# A nanobody against the helical face of a prolyl hydroxylase family protein

The target, a prolyl hydroxylase family protein from Betaproteobacteria: MSAIDTDASVRMEVLSDSPRVVLHHNAITVDTAFAIISAALPGLTPALLSGEAGGLVDRARYAESTWLTHDLNGATRRVVGVVSSIAGISAQRAEKLHVVRYREGGEYRAHFDSYDLKTTRGQRCTLTRGQRMLSALLYLNDGFSGGETAFPKLALTVFPRAGSVLIFDNCLDDRVTPHPGSLHCGQPVLAGEKWLATLWFRER

The starting nanobody, 116 residues long: QVQLQESGGGLVQAGGSLRLSCAASGNLSRFRFIGWYRQAPGKEREFVAGIGRTLTDYADSVKGRFTISRDNAKNTVYLQMNSLKPEDTAVYYCAAIGARTVATYWGQGTQVTVSS

The two are predicted to dock like this:
């Protein structure tokens, strides 16, 4: 048995009931988190996190991202398995693991992870696999300043701790409408670097 | 400041073996994870194998043939490559991730060529 995947104390903290927001402490080991960082290094490209086209030339200074397949290595399999188990949702419904590196000044302004089905883009993005029903945010490191995950409608701020997984519902009970409380942001990184992985679970 | 130097590359026949070394200019305890990556001609750099404090990890394409290990006294990480195939031909790089700051440090690379 590998000591790497043995978590001595996974703890659950319910932060909101509607939308459901749950923080799972020590869900993955720090070694596994760094294995994900290591796997992501060669594929990093500038990330479009602000939602605006302007400033594309400077985005590599602030954020980079890549997508990792679930079966890339042992670490990706473990993370997907753990998150799928916690969420109670088949890994087949999960998108590829999205890894983001935020440099100083990097942020992700307030947004919904769910697609807006009233738009052509939202309809196109949900055509094959449906809506993003649930988000899982894996904090791969800590020791930076800033970079909190904030839910402004819930007056909730989540401080990143390496190995913690934040899981939240994206939609109202109709499975179409974004839950207003699921509006969230990644606050600016003030010092150091923030590494975050996201696993989105689709309808199918 | 932090320097990583790869060595051990070369030309080898298919089915053969090589051992790559990644020597660090400082104590390996400074790093949380050290990995090997490779870039074949015309392809993107890809993860090969990595070693943390308590785990080792391998890309599926090399699992069972390659073994990563470390010697803390020599501040060196090794990649033992067995049953080499022509598709293993690439420049191999080591990279280390700092334990405190996640700063990344890359070596210069060493060429591995596997002839059929």
């Amino acid at each position: 048995m590998s000591a790497i995947d043995t978590d001595a104390s996974v703890r659950m903290e319910v932060l909101s009931d509607s939308p459901r927001v749950v923080l799972h402490h020590n869900a993955i080991t720090v070694d596994t988190a760094f294995a994900i960082i290591s796997a992501a290094l060669p594929g990093l490209t500038p990330a479009l996190l602000s939602g605006e086209a302007g400033g594309l030339v400077d985005r590599a200074r602030y954020a980079e991202s890549t997508w990792l397949t679930h079966d890339l290595n042992g670490a990706t399999r473990r993370v997907v398995g753990v998150v799928s188990s916690i969420a109670g949702i088949s890994a087949q419904r999960a998108e590829k693991l999205h890894v983001v590196r935020y440099r100083e000044g990097g942020e992700y302004r307030a947004h919904f992870d769910s697609y807006d089905l009233k738009t052509t883009r939202g309809q196109r993005c949900t055509l094959t696999r449906g809506q993003r029903m649930l988000s899982a945010l894996l904090y791969l490191n800590d020791g930076f300043s800033g970079g909190e995950t904030a839910f402004p409608k819930l007056a909730l701020t989540v401080f990143p701790r390496a190995g913690s997984v934040l899981i939240f519902d994206n939609c109202l009970d109709d499975r179409v409408t974004p839950h207003p409380g699921s509006l969230h942001c990644g606050q600016p990184v003030l010092a150091g670097e923030k590494w975050l992985a996201t696993l989105w679970f689709r309808e199918r | 400041q932090v320097q990583l130097q790869e060595s051990g590359g070369g030309l080898v026949q298919a089915g053969g073996s090589l051992r790559l070394s990644c020597a660090a200019s400082g104590n390996l305890s400074r790093f949380r994870f050290i990995g090997w990556y490779r870039q074949a001609p015309g392809k993107e750099r890809e993860f090969v194998a990595g070693i943390g404090r308590t785990l080792t990890d391998y890309a599926d394409s090399v699992k069972g043939r390659f073994t990563i290990s470390r010697d803390n006294a020599k501040n060196t990480v090794y990649l033992q490559m067995n049953s080499l195939k022509p598709e293993d031909t690439a420049v191999y790089y080591c990279a280390a991730i700092g334990a405190r700051t996640v700063a990344t440090y890359w070596g210069q690379g060493t060429q591995v060529t596997v002839s059929s």

Residues are numbered sequentially along each chain, without an antibody numbering scheme. The site centered on a helical stretch of the target from Val30 to Pro42, flanked by Asp71 to Arg78 on one side and Asn141, Glu193 and Trp195 on the other. The nanobody met it with all three CDRs and part of its framework. Binding was never measured, and every structure and outcome here came from computational prediction.

## The loops around the target's Asp31 and Phe34

The first design changed the nanobody's Arg32 to Val and Val102 to Asn, and was predicted to be severely damaging. Arg32 had formed a salt bridge with the target's Asp31 and lain against Val30 and Phe34, while Val102 had nestled among the target's Phe34, Asn141, Glu193 and Trp195. The model could no longer place the nanobody reliably. Losing the charge pair or putting an amide against aromatic rings could have been responsible.

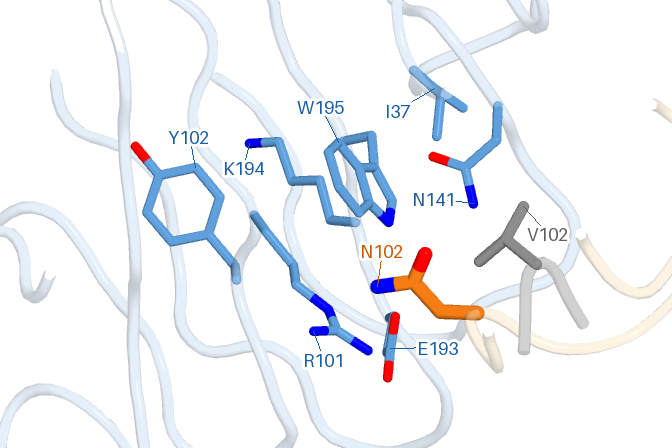
Val102 to Asn, overlaid on the earlier pose near the target's Ile37, Asn141, Glu193 and Trp195, with the old side chain gray, the new one orange and target residues blue. The close-ups each come from a single predicted structure, whose polar contacts are dashed; some don't hold up in repeat predictions, and the text doesn't count them.

Phe33 to Ser, Ile97 to Asp and Val102 to Leu together came out far behind in the prediction, with no dependable binding mode. Phe33 had covered the target's Phe34, Ala35 and Ser38, and Ile97 its Phe34, Ile37, Ser38 and Leu41. Serine and aspartate probably made poor covers for this largely nonpolar surface, and the bulkier Leu102 could not be judged separately.

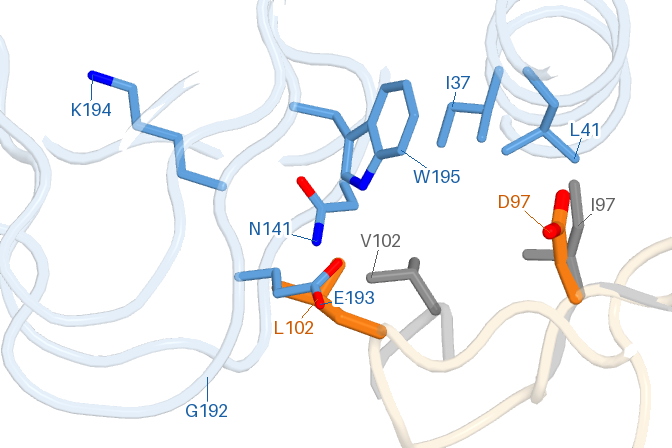
Val102 to Leu and Ile97 to Asp, overlaid on the earlier pose by the target's Ile37, Leu41, Asn141 and Trp195.

Arg53 to Leu, Ala59 to Arg and Arg100 to Gln were computed to be favorable. Position 53 had only grazed the target's Asp31 and now hydrogen-bonded to it through the backbone. Position 59 still just brushed the target's Leu72 and Asn73, and position 100 had no persistent contact before or after. A better-seated CDR2 was one possible explanation, though no change was isolated. This became the running best, and all three changes were carried forward.

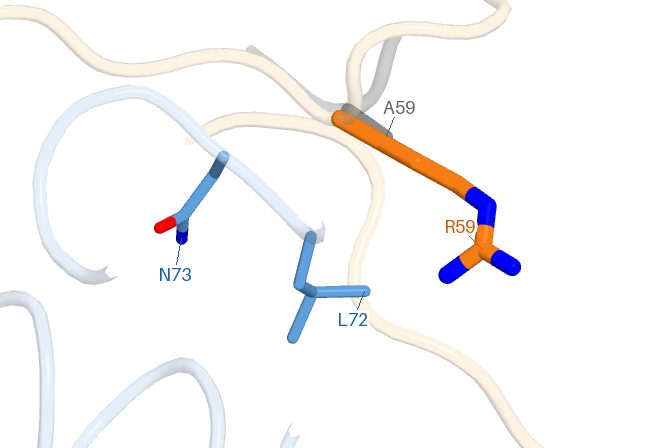
Ala59 to Arg beside the target's Leu72 and Asn73.

With Arg32 to Asp, Leu55 to Ile and Thr104 to Ala, the nanobody was much less likely to bind, by the model. Asp32 kept the target's Phe34 but lost Val30 and the salt bridge to Asp31. Ile55 stayed against that aspartate and added a backbone hydrogen bond. Ala104 let go of the target's Leu41, and the nanobody's Val102 slipped off Phe34. The charge reversal near an acidic residue was a plausible cause.

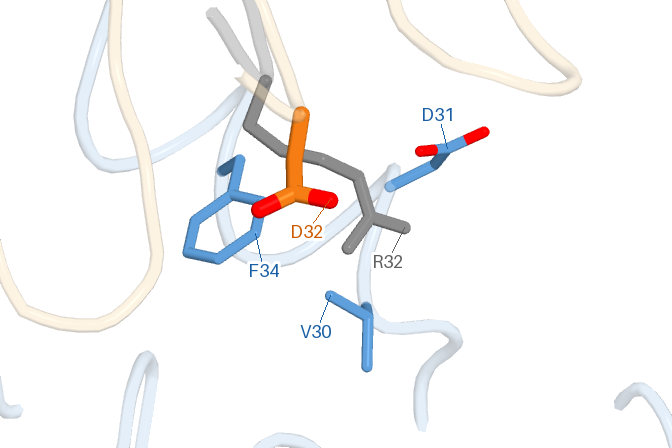
Arg32 to Asp with the target's Val30, Asp31 and Phe34.

## CDR2 and its neighbors along the helix

Changing Thr54 to Ser and Asp57 to Gly was computed to be highly unfavorable. Thr54 had hydrogen-bonded to the target's Asp31 through both side chain and backbone. Asp57 had bonded to the target's Asn73 and to the backbone of Gly74 and Ala75, where a helix begins and exposed amides suit a carboxylate. No reliable pose emerged. Serine kept a hydroxyl whereas glycine kept no side chain, which made position 57 the stronger suspect.

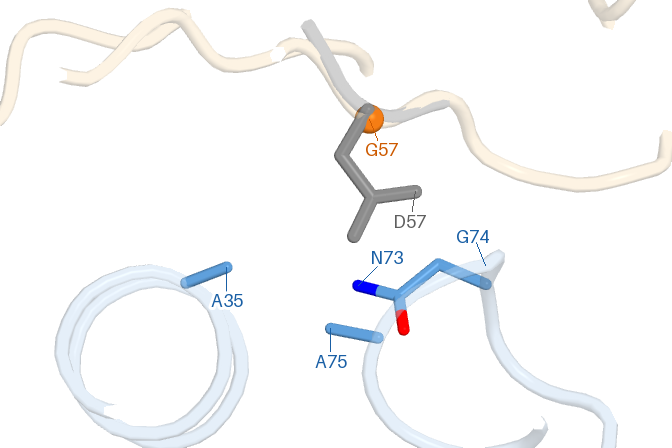
Asp57 to Gly, overlaid on the earlier pose near the target's Asn73, Gly74 and Ala75.

A design with Arg32 to Asn and Gly52 to Asp fell far behind in the prediction, and its position on the target was uncertain. Asparagine could not reproduce the salt bridge to the target's Asp31. Gly52 had sat just within reach of that same residue, so an aspartate there may have added crowding and repulsion.

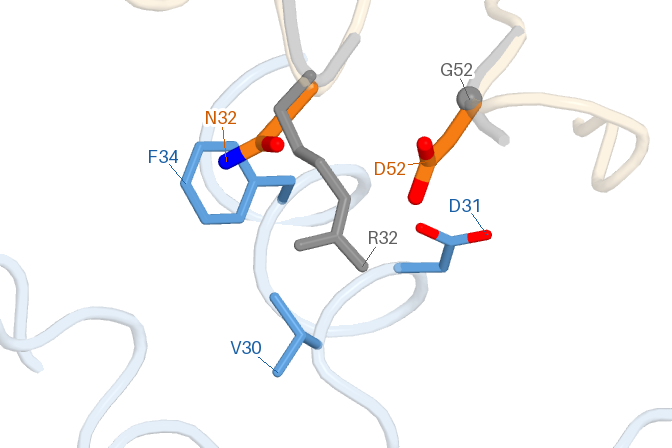
Arg32 to Asn and Gly52 to Asp, overlaid on the earlier pose by the target's Val30, Asp31 and Phe34.

Asp57 to Leu with Ile97 to Tyr was predicted to be very damaging, and the model found no convincing complex. Leucine had no polar group to replace the side-chain hydrogen bonds to the target's Asn73 to Ala75. Tyrosine may also have been too large for the space that Ile97 had filled between the target's Phe34 and Leu41.

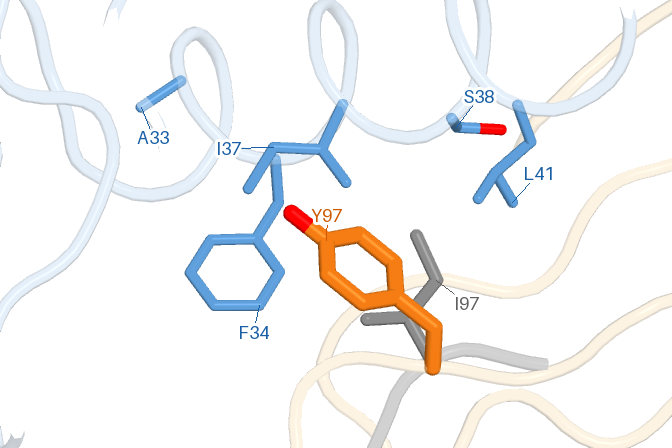
Ile97 to Tyr, overlaid on the earlier pose among the target's Phe34, Ile37, Ser38 and Leu41.

Pairing Arg32 to Asn with Leu55 to Ala made binding far less likely, by the model. Asn32 retained only the target's Phe34, and Ala55 traded packing against Asp31 for a backbone hydrogen bond. The nanobody's Asp57 gained a salt bridge to the target's Arg78 but lost its bond to Asn73. The shorter side chains apparently left Asp31 poorly held.

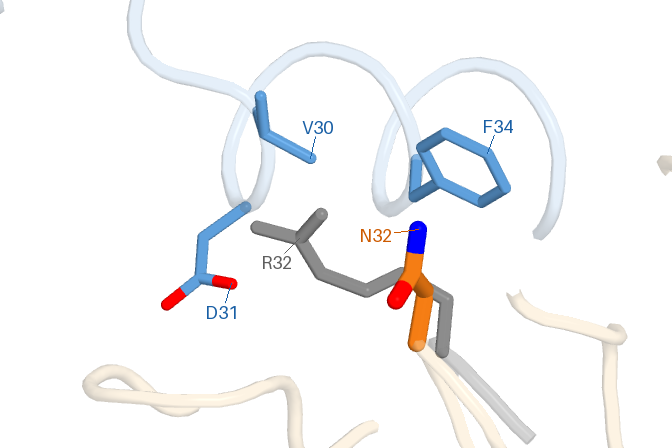
Arg32 to Asn beside the target's Val30, Asp31 and Phe34.

Thr54 to Asp and Gly98 to Arg were together predicted to be advantageous. Asp54 kept the backbone bond to the target's Asp31 but replaced the side-chain bond with a close approach of like charges. Arg98, like the glycine, only skimmed the target's Phe34. The nanobody's Arg32 now packed against Asp31 and its Phe47 against Ser38, while its Ile97 left Ile37 and its Thr104 and Trp106 eased off Leu41. These contacts did not readily explain the gain. Both changes were carried into the new running best.

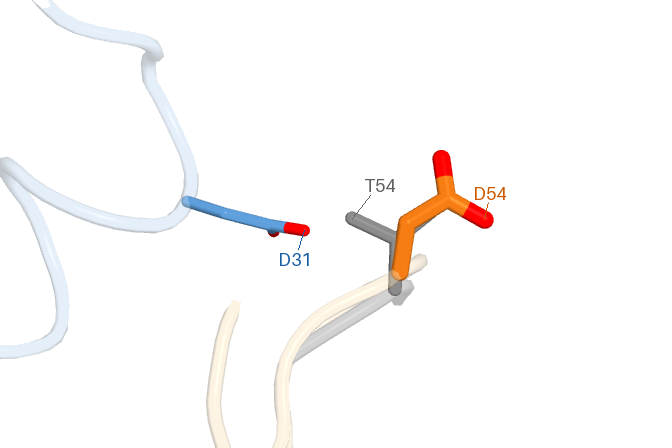
Thr54 to Asp next to the target's Asp31.

Leu53 to Ile, Asp57 to Tyr and Thr101 to Val proved strongly unfavorable in the computation. Ile53 preserved the backbone bond to the target's Asp31, although the nanobody's Leu55 stopped packing there, and Val101 lost a faint contact with the target's Glu193. Tyr57 bonded to the target's Thr32 and lay against Ala35 and Ala75, giving up the hydrogen bonds to Asn73, Gly74 and Ala75. The new contacts seemed a poor exchange for that polar network.

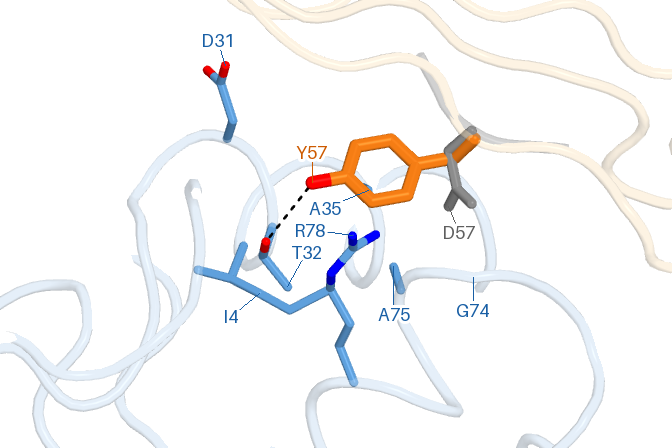
Asp57 to Tyr among the target's Thr32, Ala35, Gly74 and Ala75.

## The flanks of the site and the cluster at Asp31

Arg59 to Ala with Val102 to Ala was predicted to be tolerated, so the running best stayed in place. Position 59 remained marginal, near the target's Leu72. Ala102 kept the target's Phe34 and Asn141 but no longer reached Ile37 or Trp195. Meanwhile the nanobody's Ile97 regained Ile37, and its Gln100 made backbone bonds to the target's Asn141 and Gly143. Those gains perhaps offset the smaller side chain and some lost packing by the nanobody's Arg32 and Phe47.

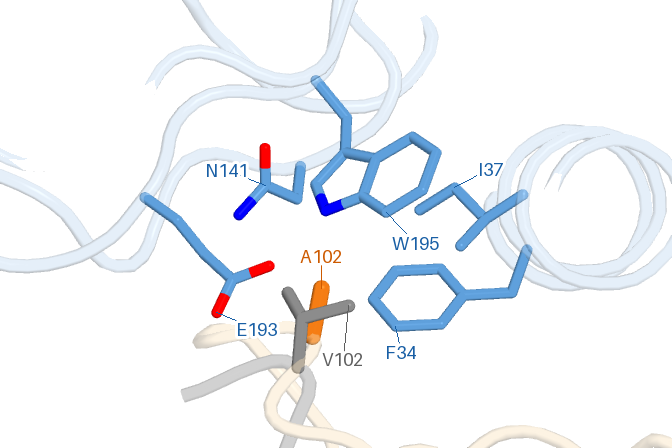
Val102 to Ala with the target's Phe34, Ile37, Asn141 and Trp195.

The combination of Leu55 to His, Arg59 to Glu and Thr104 to Val came out well behind in the prediction. His55 kept its backbone bond to the target's Asp31 but packed against Arg78 instead, and Glu59 hardly reached Leu72. The nanobody's Val104 and Trp106 settled onto the target's Leu41. Its Asp57 paired with Arg78 while losing the bonds to Asn73 and Gly74, and its Arg32 stopped packing on Asp31. Better coverage of Leu41 apparently could not make up for a disturbed CDR2.

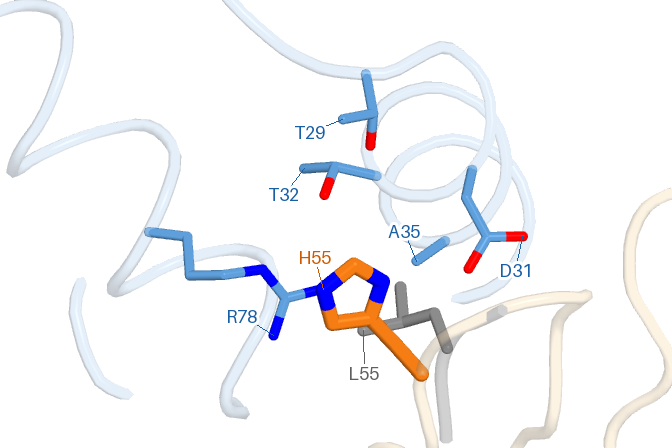
Leu55 to His near the target's Asp31, Thr32 and Arg78.

Reverting Asp54 to Thr and Arg59 to Ala was computed to be unfavorable. Thr54 restored the side-chain bond to the target's Asp31 and removed the like-charge pairing, Ala59 stayed peripheral, and the nanobody's Trp106 returned to the target's Leu41. The contacts thus offered no explanation. Since Ala59 had been tolerated alongside Ala102, the result tentatively pointed to a preference for Asp54.

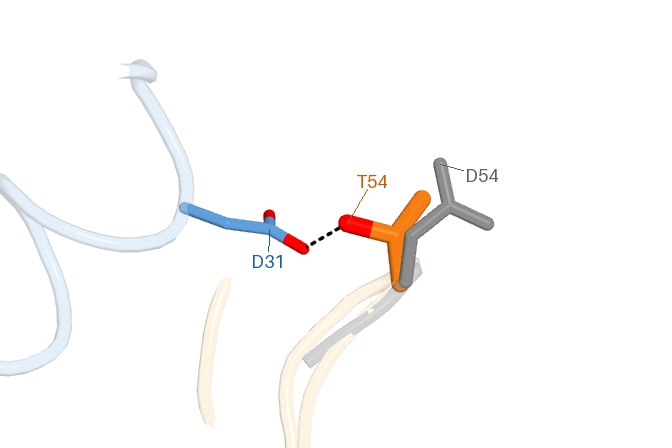
Asp54 to Thr beside the target's Asp31.

When Asp54 was changed to Leu and Thr101 to Leu, the model made binding much less likely. Leu54 held the backbone bond to the target's Asp31, Leu101 merely grazed Gly192 and Glu193, and the nanobody's Trp106 again reached Leu41. Relieving the like charges brought no evident benefit. Nonpolar side chains may have suited these polar surroundings badly, but the contacts showed no clear cause.

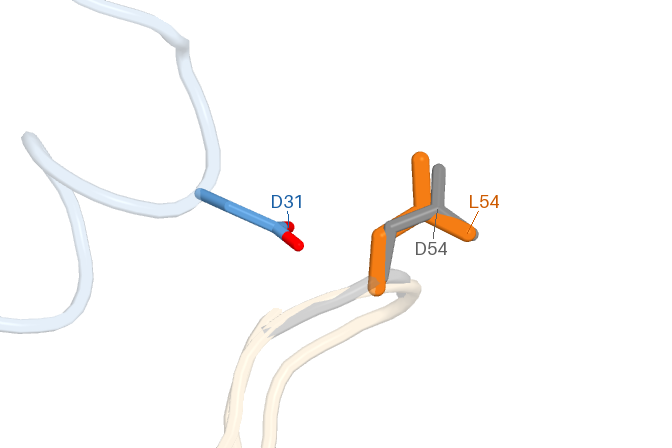
Asp54 to Leu next to the target's Asp31.

Arg32 to Tyr and Gln100 to Ser were predicted to be heavily damaging. Tyr32 made no lasting contact where arginine had engaged the target's Val30, Asp31 and Phe34. Ser100 only brushed the target's Gly143, as glutamine had, so the loss probably came from position 32.

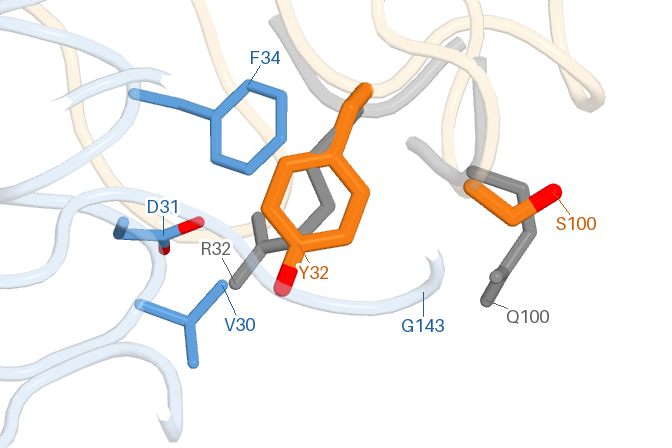
Arg32 to Tyr and Gln100 to Ser with the target's Val30, Asp31, Phe34 and Gly143.

A design carrying Arg32 to Ala, Gly35 to Asn and Leu55 to Arg came out behind in the prediction. Ala32 touched only the target's Phe34. Asn35 gained a hydrogen bond to the target's Ser38, but the nanobody's Tyr37 lost one there, its Phe33 shifted from Ser38 toward Asp31, and its Asp57 lost the bond to Asn73. Arg55 kept the contacts with Asp31 and added the target's Thr32 and Ala75. This new positive charge may have partly replaced Arg32, since the drop was milder than in the other designs lacking it.

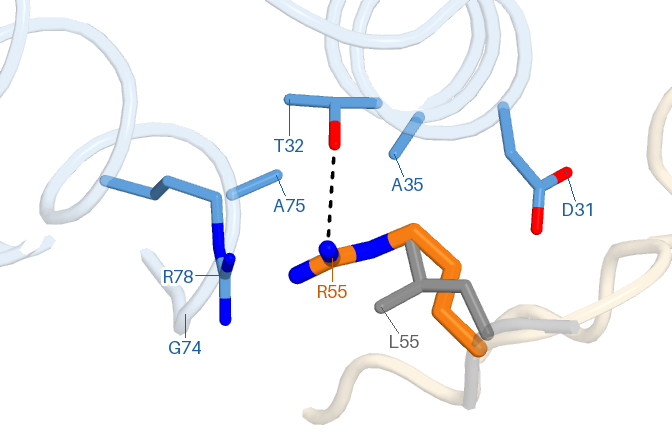
Leu55 to Arg among the target's Asp31, Thr32 and Ala75.

Leu53 to Tyr with Val102 to Ala came out level in the prediction and was not carried forward. Tyr53 kept the bond to the target's Asp31, which needed only its backbone. Ala102 again gave up the target's Ile37 and Trp195, while the nanobody's Ile97 reached Ile37 and its Gln100 bonded to Asn141 and Gly143. Its Arg32 lost packing on Asp31, and its Asp60 drew away from the target's Asp71 and Leu72. Gains and losses seemed to balance.

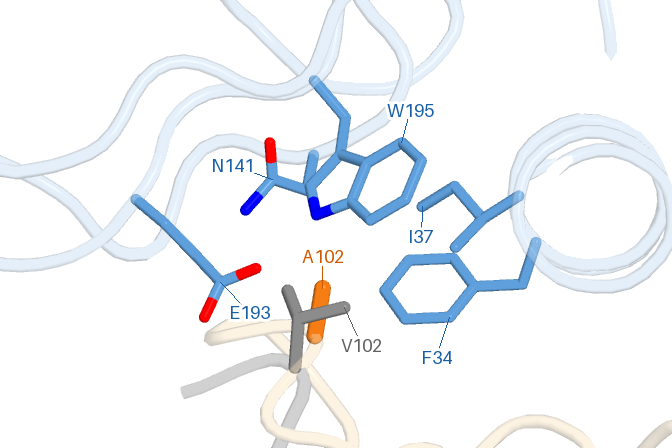
Val102 to Ala beside the target's Phe34, Ile37, Asn141 and Trp195.

## The whole interface

The best design overall carried Arg53 to Leu, Thr54 to Asp, Ala59 to Arg, Gly98 to Arg and Arg100 to Gln. It came out ahead of the start in the prediction, with a confidently modelled interface.

Its sequence: QVQLQESGGGLVQAGGSLRLSCAASGNLSRFRFIGWYRQAPGKEREFVAGIGLDLTDYRDSVKGRFTISRDNAKNTVYLQMNSLKPEDTAVYYCAAIRAQTVATYWGQGTQVTVSS

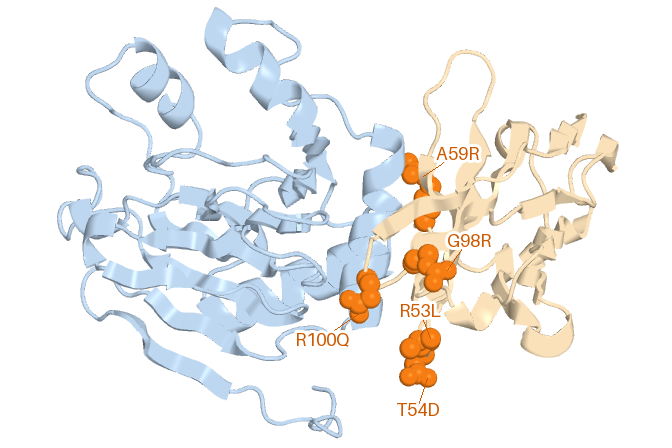
The final complex, with the target pale blue, the nanobody pale orange and side chains that differ from the start as orange spheres.

Changes always came in groups, so preferences at single positions remained inferences. The predictions favored an arginine at nanobody position 32, pairing with the target's Asp31 and lying along Val30 and Phe34, with the backbone of nanobody residues 53 to 55 also bonding to Asp31. They favored Asp57 against the target's Asn73 to Ala75, and nonpolar Phe33 and Ile97 over the helix around its Phe34. Every design that replaced Arg32, Phe33, Leu55, Asp57 or Ile97 fell behind. The framework's Tyr37, Arg45 and Phe47 covered the target's Ser38 to Pro42, and its Asp60 paired with Arg77, though none was varied.

The model appeared to prefer a small nonpolar residue at nanobody position 102, valine or alanine, and aspartate at 54 despite the neighboring charge. Positions 53 and 59 seemed more permissive. The predictions argued against removing the positive charge near the target's Asp31, putting charge or extra bulk at nanobody position 97, and trading the hydrogen bonds of Asp57 for packing elsewhere.